A binder for this SET domain protein from Symmachiella has to cover nonpolar side chains, charged groups and exposed backbone on the same surface. Burying the first releases water, while burying the others costs energy unless they find new partners. The structures and binding outcomes here all come from prediction rather than experiment.

Target sequence: MEVVENSKTGVSYWKIPQSKLRIRTGNTPYGQGVFACDPIPAGTALGEVRGTIIQGSDYQSDYCMDLGENQSLEPHAPYRYVNHCCEPNCELYQIDLEDESGVEHPMIVIEASRDIAVDDQLTIDYAWPAEEAIPCGCGAATCRGYIVHPDERELAVKLHSRGA

Starting binder: QKFVFKSPEEIIEFLAALLERAKIEIPEAEEEDDEEEVKSFSKKFVRILLETINQFQEQTDDVDQKVINSFFSVLRFFLHKKELFFRGKIQ

Structure prediction before any mutation:
Amino acid sequence: MEVVENSKTGVSYWKIPQSKLRIRTGNTPYGQGVFACDPIPAGTALGEVRGTIIQGSDYQSDYCMDLGENQSLEPHAPYRYVNHCCEPNCELYQIDLEDESGVEHPMIVIEASRDIAVDDQLTIDYAWPAEEAIPCGCGAATCRGYIVHPDERELAVKLHSRGA
Amino acid sequence: QKFVFKSPEEIIEFLAALLERAKIEIPEAEEEDDEEEVKSFSKKFVRILLETINQFQEQTDDVDQKVINSFFSVLRFFLHKKELFFRGKIQ
Repeated sequence: MEVVENSKTGVSYWKIPQSKLRIRTGNTPYGQGVFACDPIPAGTALGEVRGTIIQGSDYQSDYCMDLGENQSLEPHAPYRYVNHCCEPNCELYQIDLEDESGVEHPMIVIEASRDIAVDDQLTIDYAWPAEEAIPCGCGAATCRGYIVHPDERELAVKLHSRGA
Repeated sequence: QKFVFKSPEEIIEFLAALLERAKIEIPEAEEEDDEEEVKSFSKKFVRILLETINQFQEQTDDVDQKVINSFFSVLRFFLHKKELFFRGKIQ
């Protein structure tokens, strides 16, 4: 499965290799998710999370990633649908690479941090600020109770547990 | 200049050597002035890294996963990383 298009804003200037290990979207009780079709060993680099780079500090969508510098990534399928888990099996990294003009462009890379079996869901830690936290249904043994950055769990509980 | 690699093992060995050279040649930054110098050296190695993988991809229809893993492992040495805030909604 290959998509080759040259050229413009929101597209990496470099062809970043993508893993050929297969993944698919699928249904979860909470909406769409991303699932392994092949075994994915820990340490596997899956590749770039492709998408559209959006300018502006106020951009909001259900799927965007904050890149800093007043930029957001609106990710494309399939990684657009990666769900949260407090004990995730994937991690994201931001890389800022310069183009030939000396302008830095962010790039998001996803890799497996643990072994992922066929039909397991791929998950990341969303790391939301406490003010935006919502209850977490991930089911992990160490679930923080909220979709929230680990360092902000106590604040999230304080802010959102009144009325319980 | 183009690099021609006969096997995934050759490119993996090249990438490992590139990383070891970078560890030796890139100074540790202790002051702000040093940070600019470190960044300049890092750009050279990142460019070589990217050119190498792109040329290999032109020569090979099916890039071995071990090569992909090696490439990203070396790339991470040069990264400024931060934790990402991903909004993604669970419906």

The binder meets the target with its second and third helices and a long C-terminal tail. Each round modifies the running best, initially this starting design, and is compared with it. Substitutions are always in the binder.

## Round 1: I11L and R47Y

I11 in the first helix and R47 in the second have no steady target contact. Together, I11L and R47Y are predicted to be neutral for binding and are not kept. L11 still makes no contact, while Y47 hydrogen-bonds to the backbone of target E98. Lost contacts elsewhere may offset that bond.

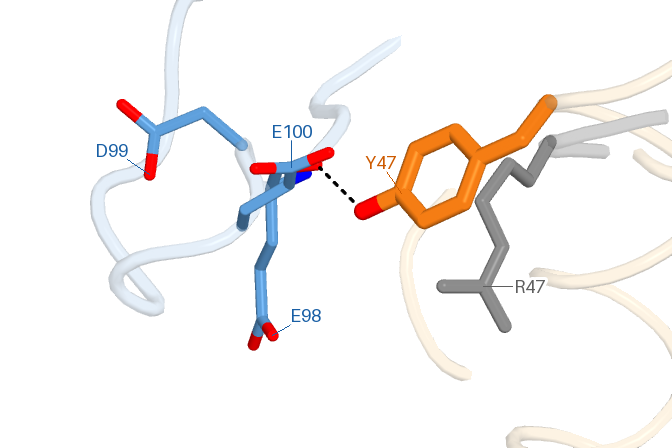
R47Y near target E98, D99 and E100, with the old side chain gray, the new one orange and target residues blue. Dashes in these pictures mark polar contacts in a single prediction; only those that persist from model to model count as bonds in the text.

## Round 2: E83A

Tail residue E83 hydrogen-bonds to target H149. If E83A is made, binding is expected to be comparable, so E83 stays. Alanine loses the bond and only grazes target Y93, suggesting that the bond contributes little.

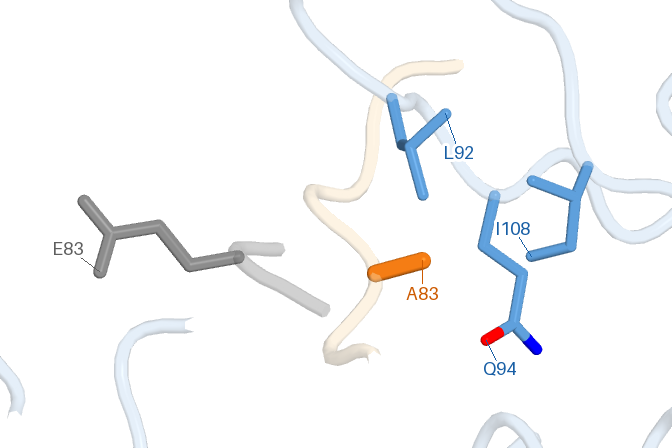
E83A near target L92, Q94 and I108, with the old binder overlaid on the new pose.

## Round 3: N54E

N54, in the second helix, brushes target K15. With N54E, the modelled association seems to hold, and the running best is unchanged. Glutamate packs against K15 and forms a salt bridge, but such pairs often gain little because both charges must give up water.

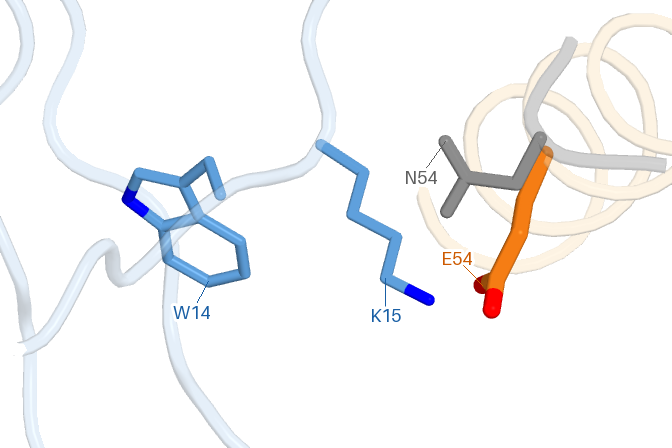
N54E beside target W14 and K15.

## Round 4: F85V

Tail residue F85 lightly touches target C64 to D66 and Y126 to P129. Under F85V, predicted binding is unaffected, and the substitution is dropped. V85 pairs its backbone with target D66, so the main chain may matter more here than the ring.

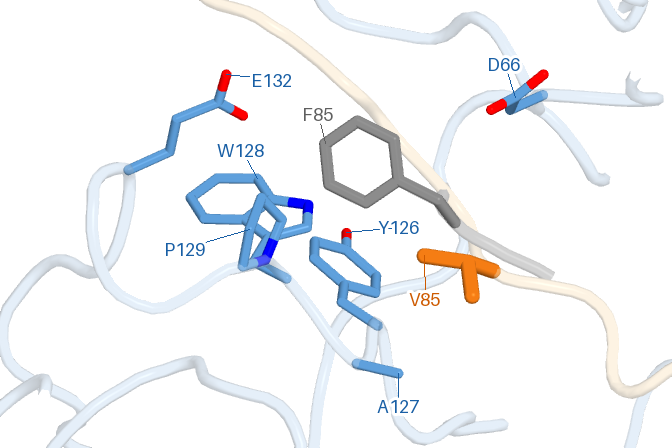
F85V among target D66, Y126, A127, W128, P129 and E132.

## Round 5: R47Y and Q57M

R47 has no steady partner, while Q57, further along the second helix, hydrogen-bonds to the backbone of target K15 and packs on P17. Under R47Y and Q57M, the interface is predicted to become stronger, and this design becomes the running best.

Y47 makes no steady contact, while M57 rests on target I16 and P17. Binder D62 and K82 also gain salt bridges to target K20 and D96, respectively. Flexible, nonpolar methionine plausibly suits the isoleucine and proline surface, but neither substitution is tested alone, so the credit belongs to the pair.

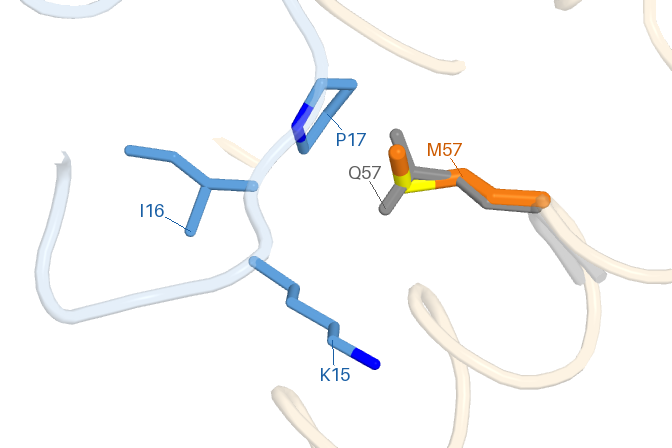
Q57M against target K15, I16 and P17.

## Round 6: R76E

Consider R76E, in the third helix, where arginine packs on target Y93 and forms a salt bridge with E111. It tends to leave predicted binding alone and is not adopted. Glutamate keeps the packing and hydrogen-bonds to Y93, perhaps compensating for the like charge it places near E111.

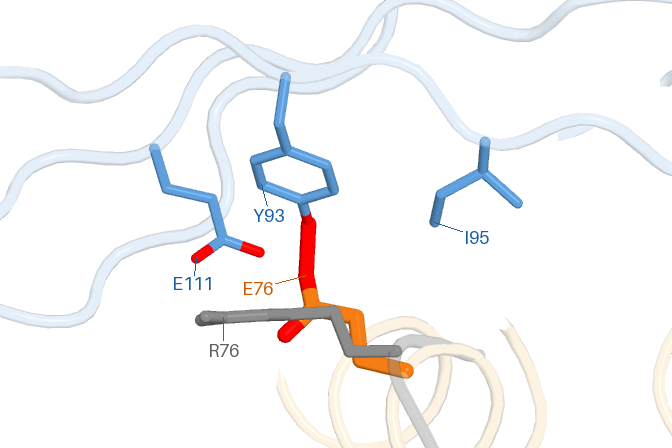
R76E near target Y93, I95 and E111.

## Round 7: K39R

K39, in the second helix, forms a salt bridge with target E104. K39R is computed to be neutral for binding, so lysine remains. Arginine only skims target E98 and E104, suggesting that the bridge is dispensable.

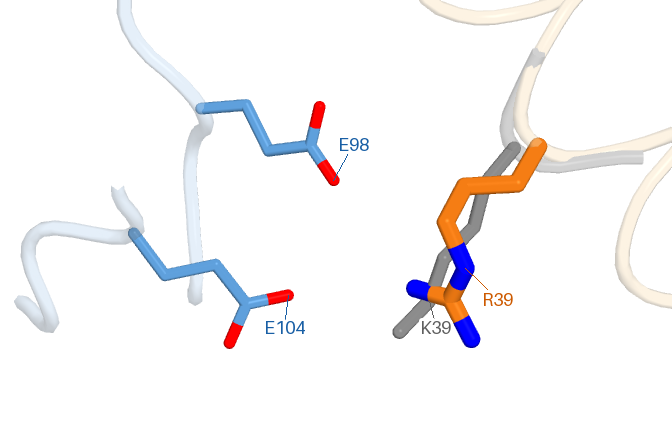
K39R near target E98 and E104.

## Round 8: L50I

L50, in the second helix, packs on target W14. If L50I is made, predicted binding is likely to be comparable, and the running best stands. Isoleucine, branched closer to the backbone, loses that packing and just reaches target I16 and L97. An exact fit seems unnecessary here.

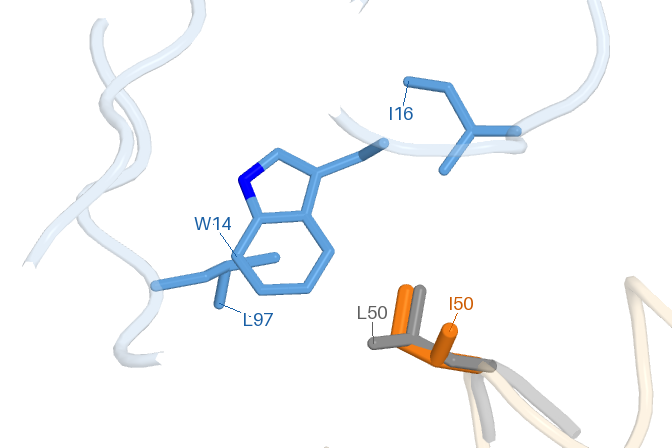
L50I near target W14, I16 and L97.

## Round 9: L50F and E83Q

L50 rests on target W14, and E83 now only grazes target H149. With L50F and E83Q, the computed association seems to hold, and neither is retained. F50 spreads over target W14, K15, I16 and L97, while Q83 makes only glancing contacts. There appears to be room for a ring, but more contact need not improve a design.

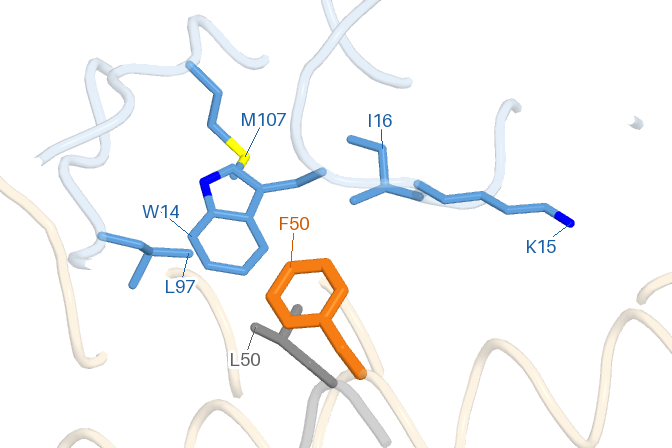
L50F among target W14, K15, I16, L97 and M107.

## Round 10: G88S

Tail residue G88 shares a backbone hydrogen bond with target D62. Under G88S, modelled binding is unaffected, so glycine stays. Serine loses the bond and lightly touches target D62, C64 and W128. Neighboring tail residues may be enough to hold this stretch.

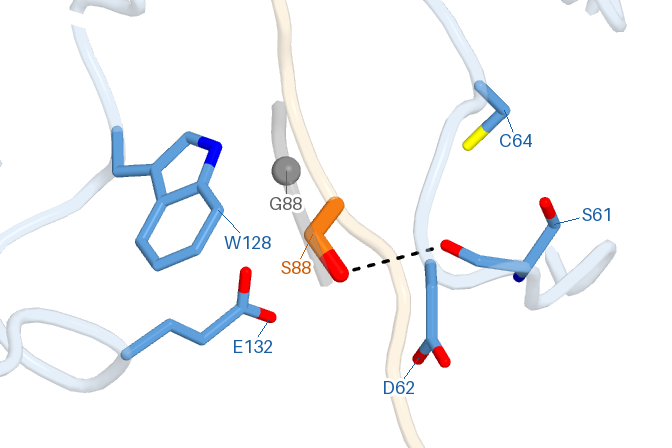
G88S near target S61, D62, C64, W128 and E132, with the old binder overlaid on the new pose.

## Round 11: D61E

D61, in the loop between the second and third helices, hydrogen-bonds through its backbone to target K20. Under D61E, the predicted interface becomes neither stronger nor weaker, and the substitution is set aside. The bond persists, probably because it does not depend on side-chain length.

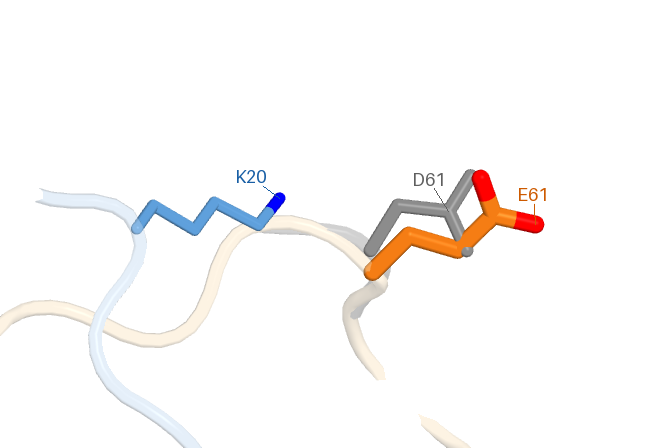
D61E beside target K20.

## Round 12: I53Q and F72N

Consider I53Q and F72N. I53, in the second helix, packs on target P17, while F72, in the third, covers target I16, A45, G47 and V109. The pair worsens predicted binding greatly and is discarded.

Q53 shifts to target W14, packing and hydrogen-bonding there. N72 keeps I16 and A45 and hydrogen-bonds to target Y93, but loses G47 and V109. The new bonds probably cannot repay the lost nonpolar burial, though the blame cannot be divided between the substitutions.

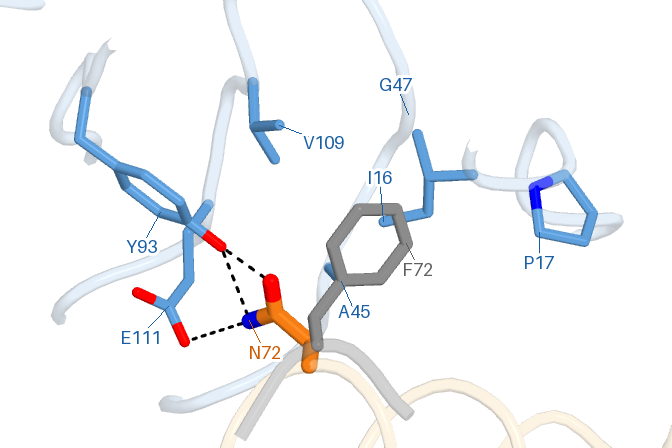
F72N among target I16, P17, A45, G47, Y93, V109 and E111.

## Round 13: F71Y and F72L

In the third helix, F71 packs on target I16 and P17, next to the patch covered by F72. F71Y with F72L is predicted to be strongly unfavorable for binding, and both phenylalanines stay. Y71 keeps P17 but loses I16, and L72 no longer reaches target G47. Leucine may underfill the space, the tyrosine hydroxyl may be costly to bury, or both.

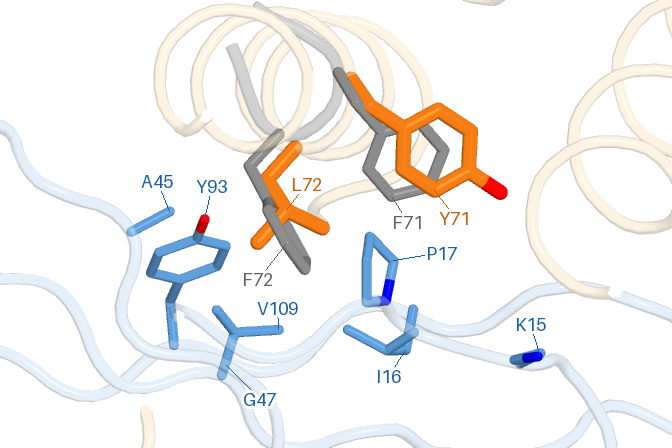
F71Y and F72L among target K15, I16, P17, A45, G47, Y93 and V109.

## Round 14: F71Y and K82F

F71 lies on target I16 and P17, and tail residue K82 forms a salt bridge with target D96. If F71Y and K82F are made, binding is expected to be far poorer, so neither is kept. Y71 retains its packing this time, while F82 has no steady partner. The bridge also disappears in round 9 without apparent cost, which casts suspicion on F71Y, though it is never tested alone.

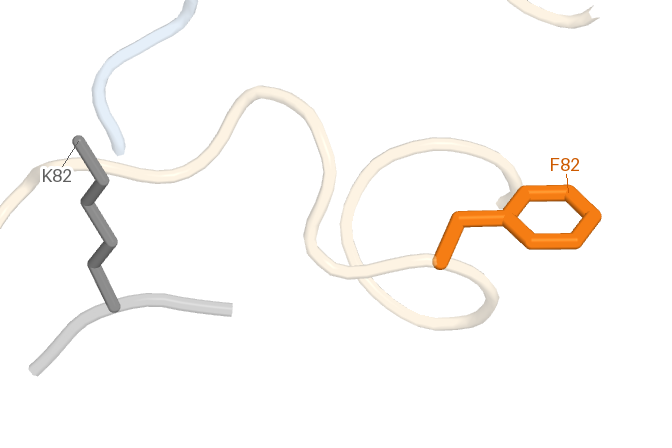
K82F, with the old binder overlaid on the new pose and no target residue close enough to draw.

## Round 15: N54Y and L79Q

N54 now packs on target K15, and L79, where the tail begins, packs on target Y93 and I95. With N54Y and L79Q, the predicted association seems to hold, and the running best is unchanged. Y54 packs on target W14 and K15 and hydrogen-bonds to the W14 backbone, while Q79 keeps only Y93. The effects may cancel, or both may be small.

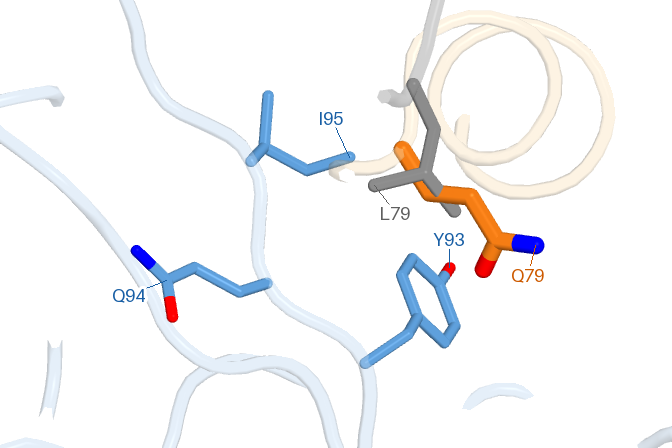
L79Q beside target Y93, Q94 and I95.

## Round 16: I90V

I90, near the tail's tip, has no steady target contact in the running best. Under I90V, computed binding is unaffected, and isoleucine stays. Valine settles against target I134 and I147, but a mobile chain end may gain little from such packing.

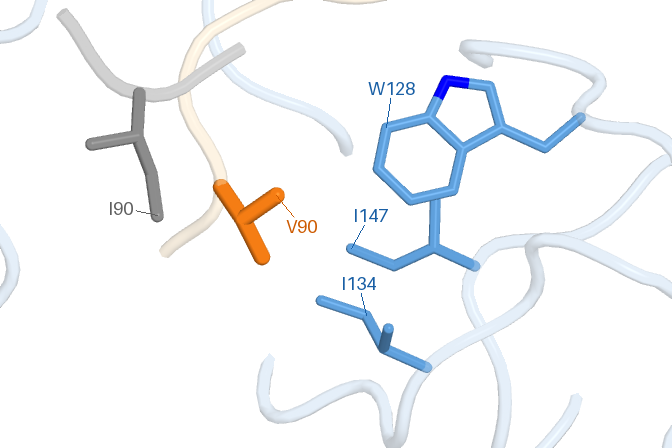
I90V near target W128, I134 and I147, with the old binder overlaid on the new pose.

## Round 17: L79N

L79 packs on target Y93 and I95. Under L79N, the interface is predicted to become stronger, and this design becomes the running best. Asparagine only brushes target Y93, Q94 and I95, while binder Y47 comes to rest on target W14.

The contacts do not explain the gain, since that Y47 packing also appears in round 10 without benefit. Asparagine may suit the backbone turn out of the helix better than leucine or glutamine, but this is conjecture.

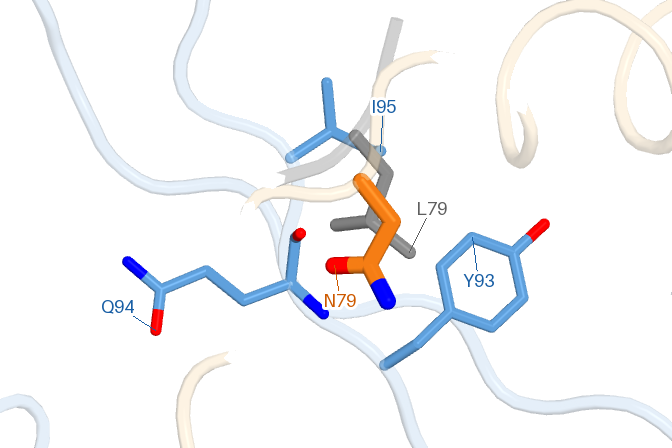
L79N beside target Y93, Q94 and I95.

## What this target wants

The best design overall carries R47Y, Q57M and L79N. It is predicted to bind better than the starting design, with a confidently modelled interface.

Final binder: QKFVFKSPEEIIEFLAALLERAKIEIPEAEEEDDEEEVKSFSKKFVYILLETINQFMEQTDDVDQKVINSFFSVLRFFNHKKELFFRGKIQ

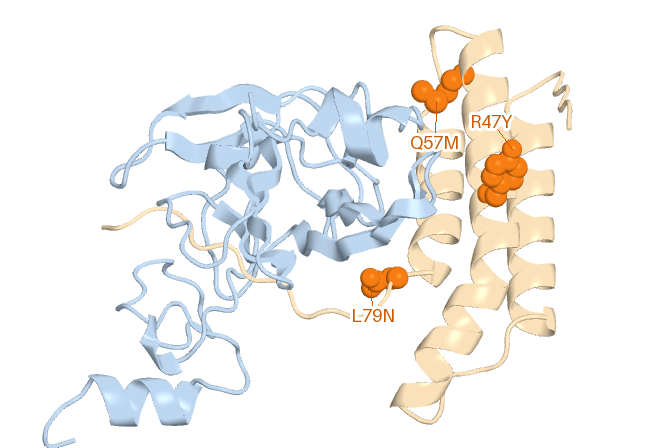
The final complex, with the target pale blue, the binder pale orange and side chains that differ from the start as orange spheres.

The predictions favor nonpolar cover for target I16, P17, A45 and V109, supplied by binder I53, M57, I68, F71 and F72. They also favor Y47, introduced with M57 and now lying on target W14, and a small polar asparagine at binder position 79.

In the tail, L84 packs on target L92 to Q94 and I108, and F86 on target M65, I124 and Y126, while the binder backbone pairs with target D62, C64, D66 and Y126. L84 and F86 are never substituted, so the case for large hydrophobic side chains there rests on contacts alone.

The predictions give little reward for adding salt bridges or peripheral packing. Above all, they favor leaving binder I53, F71 and F72 intact, since every large loss includes a smaller or more polar replacement within that group.